Designing a minibinder against a Campylobacter formyltransferase

A protein surface that mixes strand backbone, oily side chains and charged groups poses an awkward chemical problem. A binder has to cover the oily parts while giving a new partner to each polar group it takes away from water. Here that surface belongs to a formyltransferase family protein from Campylobacter mucosalis, and the binder is a 66-residue miniprotein. Every structure and binding outcome below is predicted, and none is measured.

Target sequence: MKSLEFSYLVSYGYRFMIKPEILSLFDKSAVNLHISLLPFNRGSDPNFWSFVDDTPKGVSIHFLDATLDTGDIIAQKELKFEPKNESFSSTYAVLKDEIELLFMKIWSEIRDFKTTPKPQTGLGSYHKTADKEPYLWFLTNGWDTNIDEFLKKIKS

Starting binder: MAVLSFNASSSEPKDFKLAIRLAEKILKKSKKSDGSVEFTVNLDGGKVLVIYASSSEDQDDDDDDN

In silico complex, binder last:
């Protein structure tokens, strides 16, 4: 049972839904750090899907909501990658560094309740963990697989 | 899930980044199947931040529906 002493909640790559009764204890003080440019790539494996679906890429910080990755956006940063020069692990490392830097930049606004949140707009995209199963065969070097080579293989 | 606690003397987010990086190291060394951690960070003014984190997407991904 979680203590009522918690003032702020941060979720970062947490693979479970935080229960609504826990979220109800926080008023504009429960946030998620997500490694996509929301509303694109809600849900699982956002780095992977940003390349497979060729969506905008980046990092987002948003309020936690009852629905996965749909809460109001507090801060975002778009990123560009060149697939010929990257693996999934190398872009993942960049995204992790960038979301952590973004959090450090915005933390005082979250702490002091001075954020300017904006609703997510647009269709976006969503994937669950199992959605990547048909693609696992093409990850010939696991997450160190070159992205451009991977993309060429899944199109052939 | 592992439960860890830190004391931080400032409300600055740099202590938070260190907590996240330590959690990742602990999760990599853990043999627990869930790969998740709860961090508690004691902040100035008696305030408490709780962090929920899981291991990277590269480890032990399961079909978790929302």
């Amino acid at each position: 049972m979680k203590s009522l002493e918690f003032s702020y909640l941060v979720s970062y790559g947490y693979r479970f839904m935080i229960k609504p009764e826990i979220l109800s204890l926080f008023d504009k003080s429960a946030v998620n750090l997500h490694i996509s440019l929301l509303p694109f790539n809600r849900g699982s494996d956002p780095n992977f899907w940003s390349f497979v679906d060729d969506t905008p890429k980046g990092v987002s910080i948003h309020f936690l909501d009852a629905t996965l990755d749909t809460g109001d956006i507090i801060a975002q940063k778009e990123l560009k990658f060149e697939p010929k020069n990257e693996s999934f692990s190398s872009t993942y490392a960049v995204l992790k560094d960038e979301i952590e830097l973004l959090f450090m930049k915005i933390w005082s606004e979250i702490r002091d309740f001075k954020t300017t949140p904006k609703p997510q707009t647009g269709l976006g995209s969503y994937h669950k963990t199992a959605d990547k199963e048909p693609y696992l065969w093409f990850l010939t070097n696991g997450w160190d697989t070159n992205i451009d080579e991977f993309l060429k293989k899944i199109k052939s | 899930m592992a439960v860890l606690s830190f004391n931080a003397s400032s409300s600055e987010p740099k202590d938070f980044k260190l907590a996240i990086r330590l959690a990742e190291k602990i999760l990599k060394k853990s043999k627990k199947s869930d790969g998740s951690v709860e961090f508690t960070v004691n902040l100035d003014g008696g305030k408490v931040l709780v962090i929920y984190a899981s291991s990277s997407e590269d480890q032990d991904d399961d079909d978790d529906d929302n």

In the starting model, the binder's third strand pairs with the target backbone from S7 to Y12. Its helix lies against target F103 and M104 and forms salt bridges with K96, D97 and E100, while its acidic tail reaches target W143. Each round mutates the running best binder, and the mutations carry forward only if the prediction improves.

Round 1 tries F16V+K17M+Y52K, a predicted loss. Beforehand, binder F16 and K17 rest on target F103 and M104, and binder Y52 lies against target L9 and Y14. The variant cannot be placed with confidence. Removing two aromatic rings may cost hydrophobic contact, but the mutations cannot be judged separately.

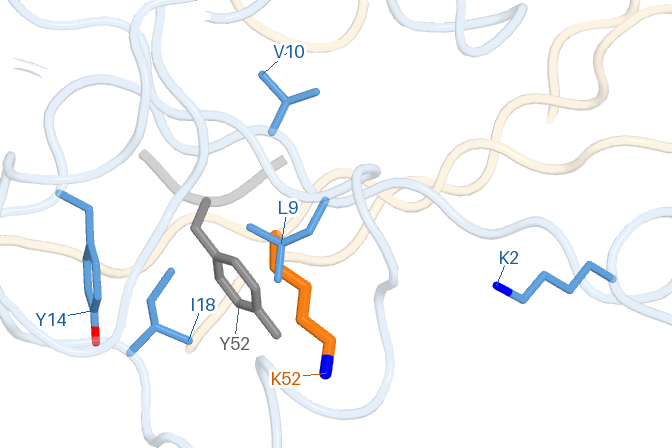
Y52K near target L9, V10, Y14 and I18, with the old side chain in gray, the new one in orange and target residues in blue. Throughout, dashed lines are the polar contacts of just the one model drawn; the text follows the consensus of the predictions, so the two can differ.

In round 2, I51L+S56E comes out far behind in the prediction. In the starting design, binder I51 only grazes target V10, and binder S56 sits against target Y92. No reliable complex emerges. A longer, charged residue may fit poorly beside Y92, though these modest contacts do not explain so large a loss.

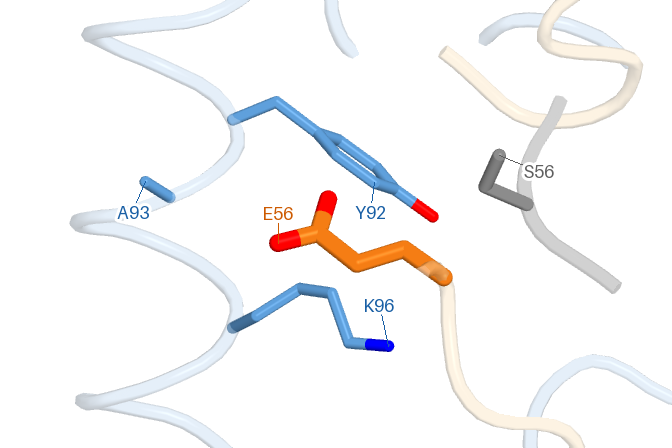
S56E beside target Y92, A93 and K96.

Round 3 brings Y52R+A53G to the third strand, and predicted affinity rises, making this the running best. Position 52 gives up target L9 and Y14 to lie against Y12, while G53 makes a backbone hydrogen bond with Y12, which alanine only brushed.

The binder also shifts. Its K47, L49 and I51 take over the strand pairing from V48, V50 and Y52, its L43 moves from target Y8 to F103 while keeping W107, and its D34 reaches target F16. The new strand register may be the real benefit, and neither mutation can claim it alone.

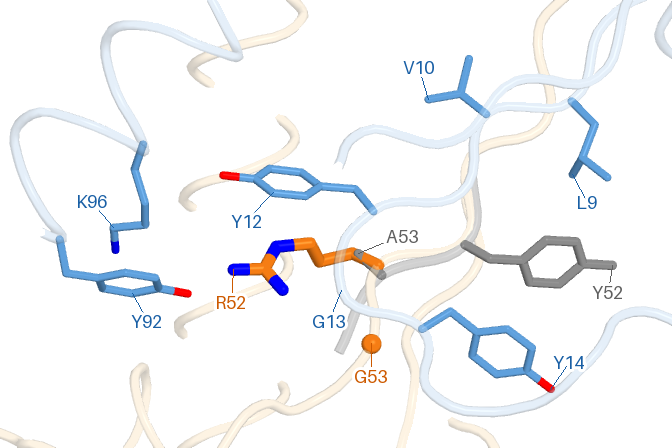
Y52R+A53G with target L9, V10, Y12, Y14 and K96.

Round 4, S33L+I51L+D61E, is expected to give a weaker binder. Loop positions 33 and 61 have no lasting target contact before or after. L51 keeps the backbone bonds and the contacts with target L9 and Y14, and adds I18. Elsewhere, binder D34 leaves target F16 and binder D58 loses its salt bridge to target K96, which may outweigh that addition.

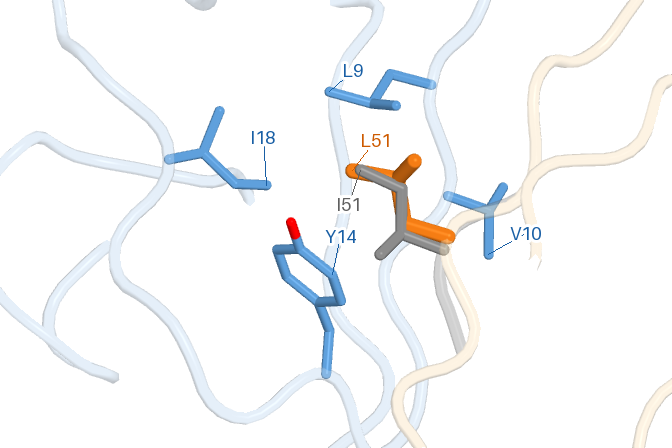
I51L among target L9, V10, Y14 and I18.

With L43V+K47L+E57V in round 5, predicted affinity falls sharply. Three contact sites change together: binder L43 on target F103 and W107, binder K47 on target E5 and F6, and binder E57, which hydrogen-bonds to the backbone of target F48. Valine has less reach than leucine and lacks glutamate's hydrogen-bonding side chain, but without a dependable model of the variant, the cause stays open.

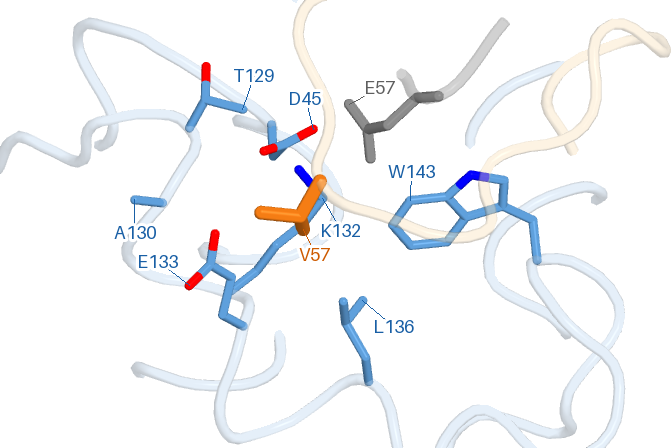
E57V overlaid on the earlier design's pose, near target D45, K132 and W143.

Round 6 tests S33L+D34N+G46H, which comes out ahead in the prediction and becomes the running best. Binder L33 makes no steady contact, and N34 stays on target F16. The clearest change is in the third strand, where H46 lies against target Y8, W107 and R111, a surface glycine could hardly reach. Binder P13 and L43 also pick up target L101 and M104, respectively. Adding a ring beside two aromatics plausibly helps, although G46H is never tested alone.

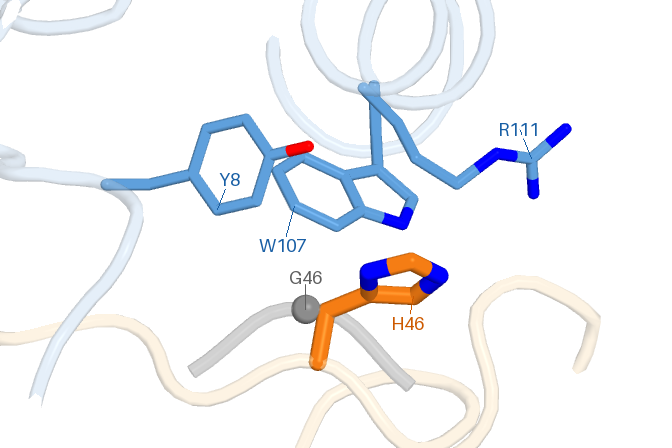
G46H with target Y8, W107 and R111.

L43V+L49N, in round 7, is a large predicted loss. Binder L43 had covered target F103, M104 and W107, while L49 lay against target F6 and L9 within the paired strand. The variant finds no convincing placement. Shortening one leucine and making the other polar probably weakens both hydrophobic contacts.

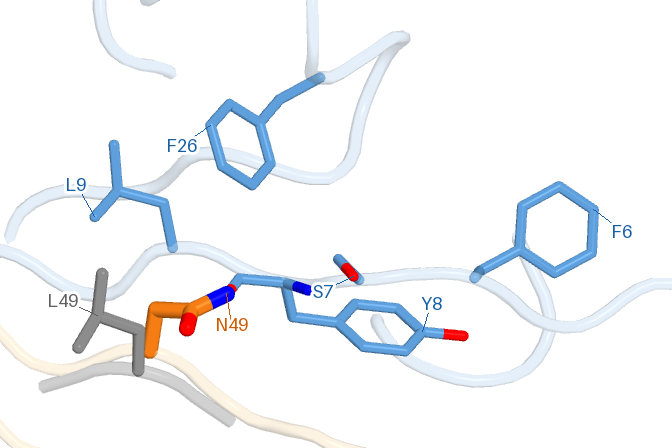
L49N near target F6, Y8, L9 and F26.

Round 8 makes the single helix mutation K17F, and predicted affinity falls steeply. The lysine's salt bridge to target D97 disappears, and the ring settles against target Y12, L33, E100 and F103. The binder shifts, losing the contacts of its P13, F16 and I20 with target L101, M104 and Y12. The ring seems to win its place at the expense of its neighbours.

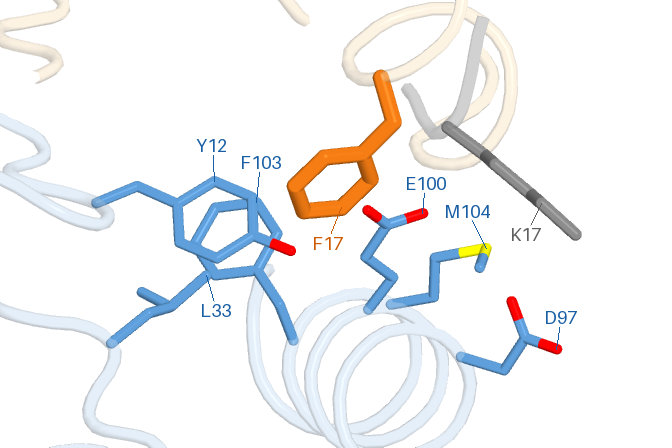
K17F among target Y12, L33, D97, E100 and F103.

In round 9, K47W is expected to be a much weaker binder. The lysine lies along target E5 and F6, and its backbone bonds to S7. With tryptophan, the binding arrangement becomes uncertain. A flexible, positive side chain may suit this end of the strand, next to a glutamate, better than a bulky ring system.

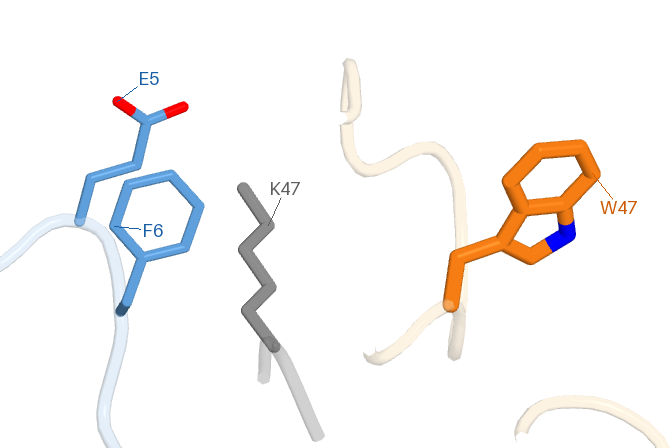
K47W overlaid on the earlier design's pose, beside target E5 and F6.

Round 10 tests L43D, which lands far behind in the prediction. The second-strand leucine sits on target F103, M104 and W107, and the aspartate variant has no well-defined position on the target. This mutation isolates position 43, and the likely problem is a short, charged group facing a surface that offers little in exchange for its water.

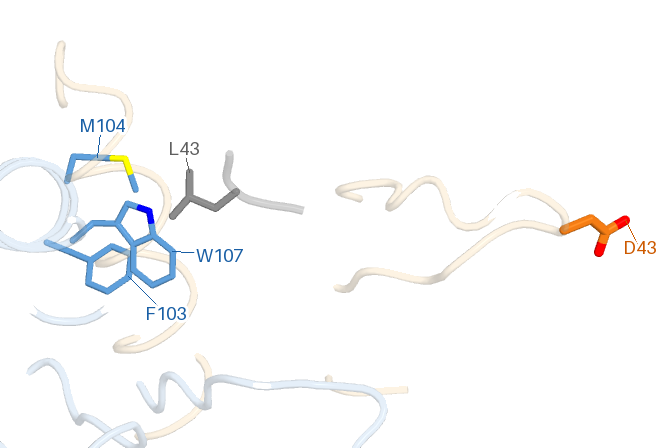
L43D overlaid on the earlier design's pose, with target F103, M104 and W107.

Round 11 lengthens the neighbouring loop residue with D44E, for a predicted loss. Aspartate scarcely reaches target W107 and R111, whereas glutamate forms a hydrogen bond with the first and a salt bridge with the second. However, binder L43 loses touch with target M104. The new polar bonds, which compete with water, may be worth less than that packing.

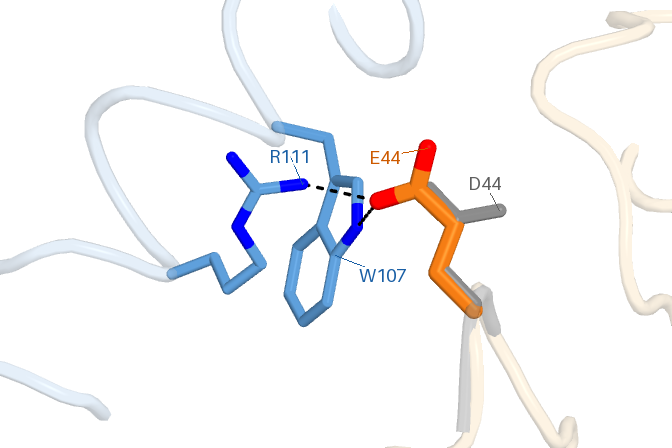
D44E beside target W107 and R111.

For N34Q+I51K in round 12, predicted affinity falls. Binder Q34 only skims target F16, where asparagine had rested. K51 preserves the strand pairing and touches target L9, Y14 and I18, but brings a charge among largely hydrophobic neighbours. Binder P13 and L43 also leave target L101 and M104. New contacts elsewhere with target Y14 and F16 apparently do not compensate.

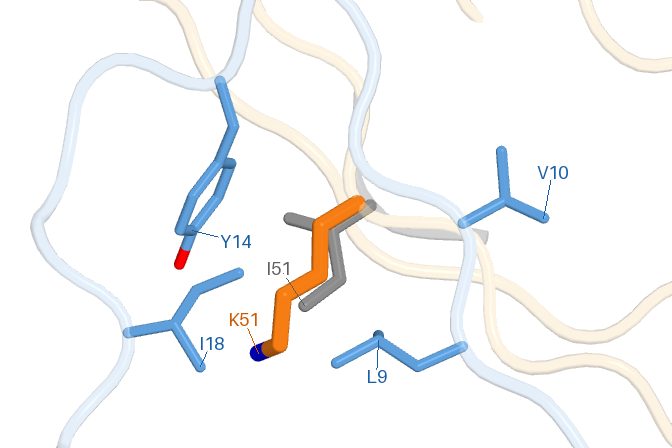
I51K among target L9, V10, Y14 and I18.

Round 13 combines F16D+R21E+D58A and gives a large predicted loss. In the running best, binder F16 covers target E100, F103 and M104, binder R21 pairs with target D97 and E100, and binder D58 engages target Y92 and K96. The variant cannot be reliably positioned. Two new acids facing an acidic helix probably repel it, and alanine cannot replace the tail's salt bridge.

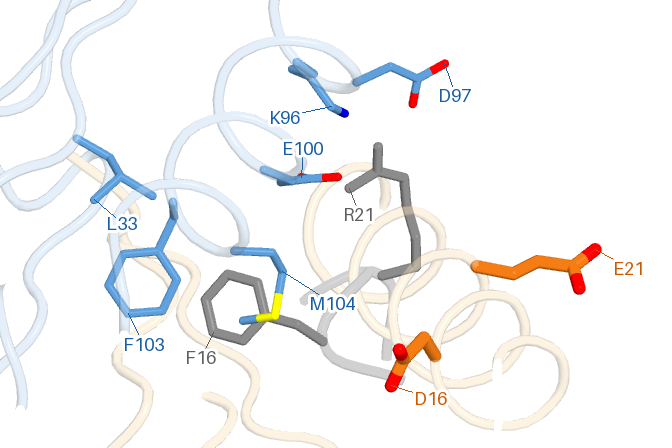
F16D+R21E overlaid on the earlier design's pose, near target D97, E100, F103 and M104.

In round 14, S10N+N34F+H46M comes out behind in the prediction. Binder position 10 goes from marginal contact to none that persists, and F34 fails to keep asparagine's contact with target F16. M46 retains target Y8, W107 and R111 and adds S7. The lost loop contact or the lost histidine ring could be responsible.

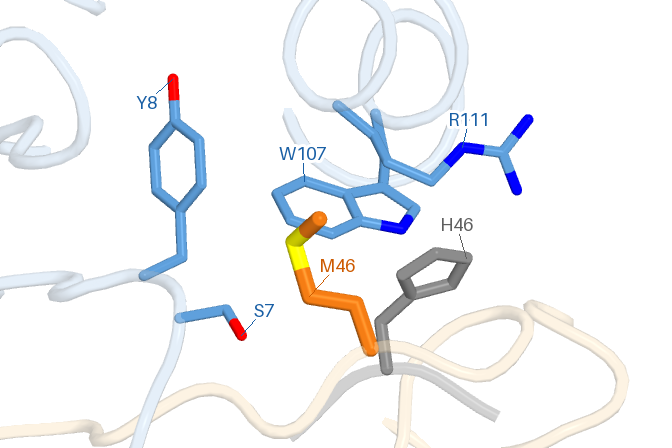
H46M with target S7, Y8, W107 and R111.

Round 15, E24K+S54L, is expected to weaken binding. The helix mutation removes a close approach of like charges at target E100, but replaces a salt bridge to target K96 with two neighbouring positive charges. In the loop, L54 merely brushes target G13 and R15, and binder E57 loses some of its hold on target D45 and N47. The charge reversal is a plausible cause, though it is not isolated.

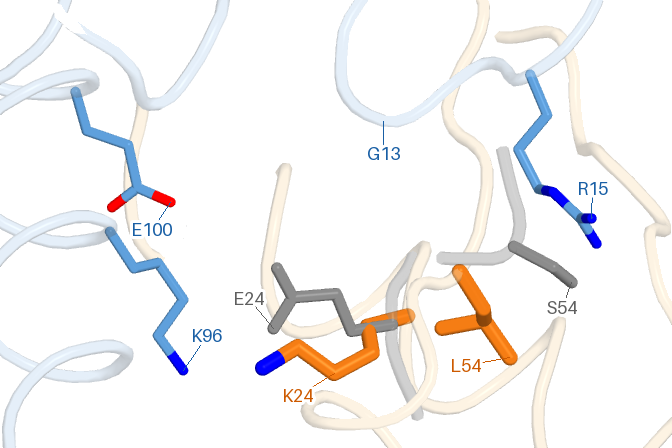
E24K+S54L with target G13, R15, K96 and E100.

E24A+L43K follows in round 16, and predicted affinity drops a long way. Alanine cannot form the salt bridge to target K96, and lysine puts a charge where leucine met target F103, M104 and W107. No trustworthy complex results. Together with L43D, this suggests that the patch accepts neither charge, although E24A may contribute.

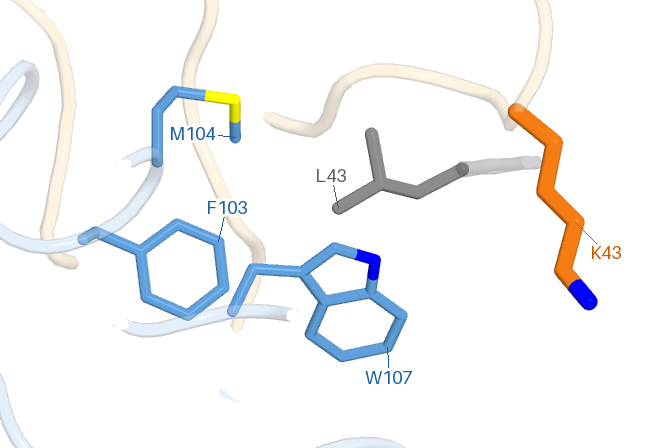
L43K overlaid on the earlier design's pose, with target F103, M104 and W107.

Round 17 tries R21P+L43Q, a heavy predicted loss. Proline removes the arginine that pairs with target D97 and E100 and may distort the binder's helix. Glutamine offers a polar amide to the patch around target F103. Either could explain why the variant has no settled placement.

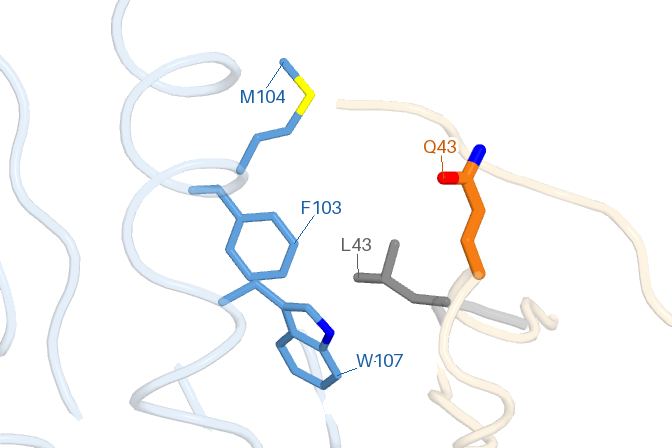
L43Q near target F103, M104 and W107.

Round 18 makes T40A in the second strand, a predicted gain that is carried forward. Both threonine and alanine rest against target F6, and binder D44 now hydrogen-bonds to target W107. A small nonpolar group may sit more comfortably against the ring, but the nearly unchanged contacts leave the reason uncertain.

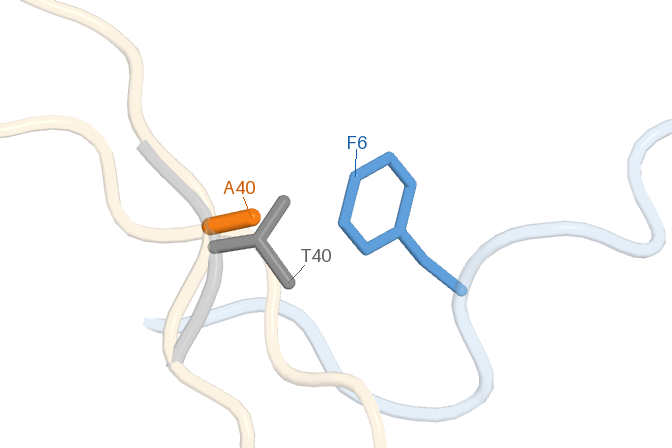
T40A beside target F6.

The best design overall carries S33L+D34N+T40A+G46H+Y52R+A53G, from rounds 3, 6 and 18. It is expected to be a much stronger binder than the starting design, and its interface is predicted with confidence.

Final binder: MAVLSFNASSSEPKDFKLAIRLAEKILKKSKKLNGSVEFAVNLDGHKVLVIRGSSSEDQDDDDDDN

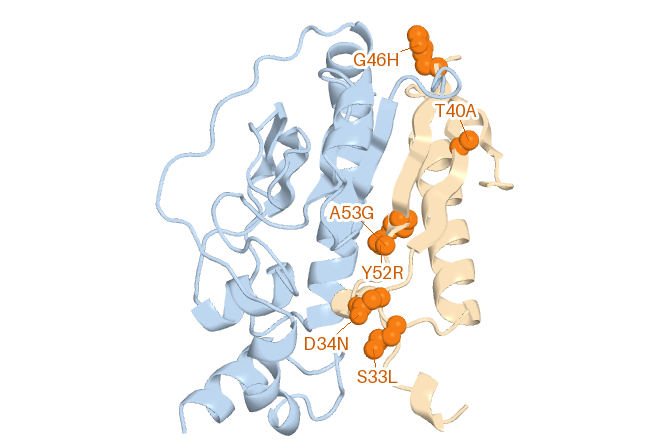
The whole final complex, with the target in pale blue, the binder in pale orange and side chains that differ from the start as orange spheres.

For this target, the predictions favor a binder strand that pairs with the backbone from S7 to Y12, here through binder positions 47, 49, 51 and 53. The preferred strand has a flexible lysine at 47, hydrophobic L49 and I51 against target F6, L9 and Y14, and the combination of R52 and G53 at target Y12. Beside it, they favor leucine at binder position 43 on target F103, M104 and W107, and alanine over threonine at 40. Binder H46 against target Y8 and W107, and N34 against target F16, are favored as part of a group.

On the binder's helix, the favored design keeps aromatic F16 on the hydrophobic patch, positive K17 and R21 toward the target's D97 and E100, and negative E24 toward its K96. In the tail, acidic E57 and D58 supply polar bonds around target N47, Y92 and K96. Much of this support comes from combined mutations, so individual contributions are less certain.

The predictions argue against charged or polar residues at the hydrophobic contacts, especially binder position 43, where every variant that replaces leucine falls far behind. They also disfavor bulky aromatics at 17 and 47 and reversed charges along the helix. An added contact is best judged by what happens around it, since several variants gain one locally, lose established ones elsewhere, and end up with lower predicted affinity.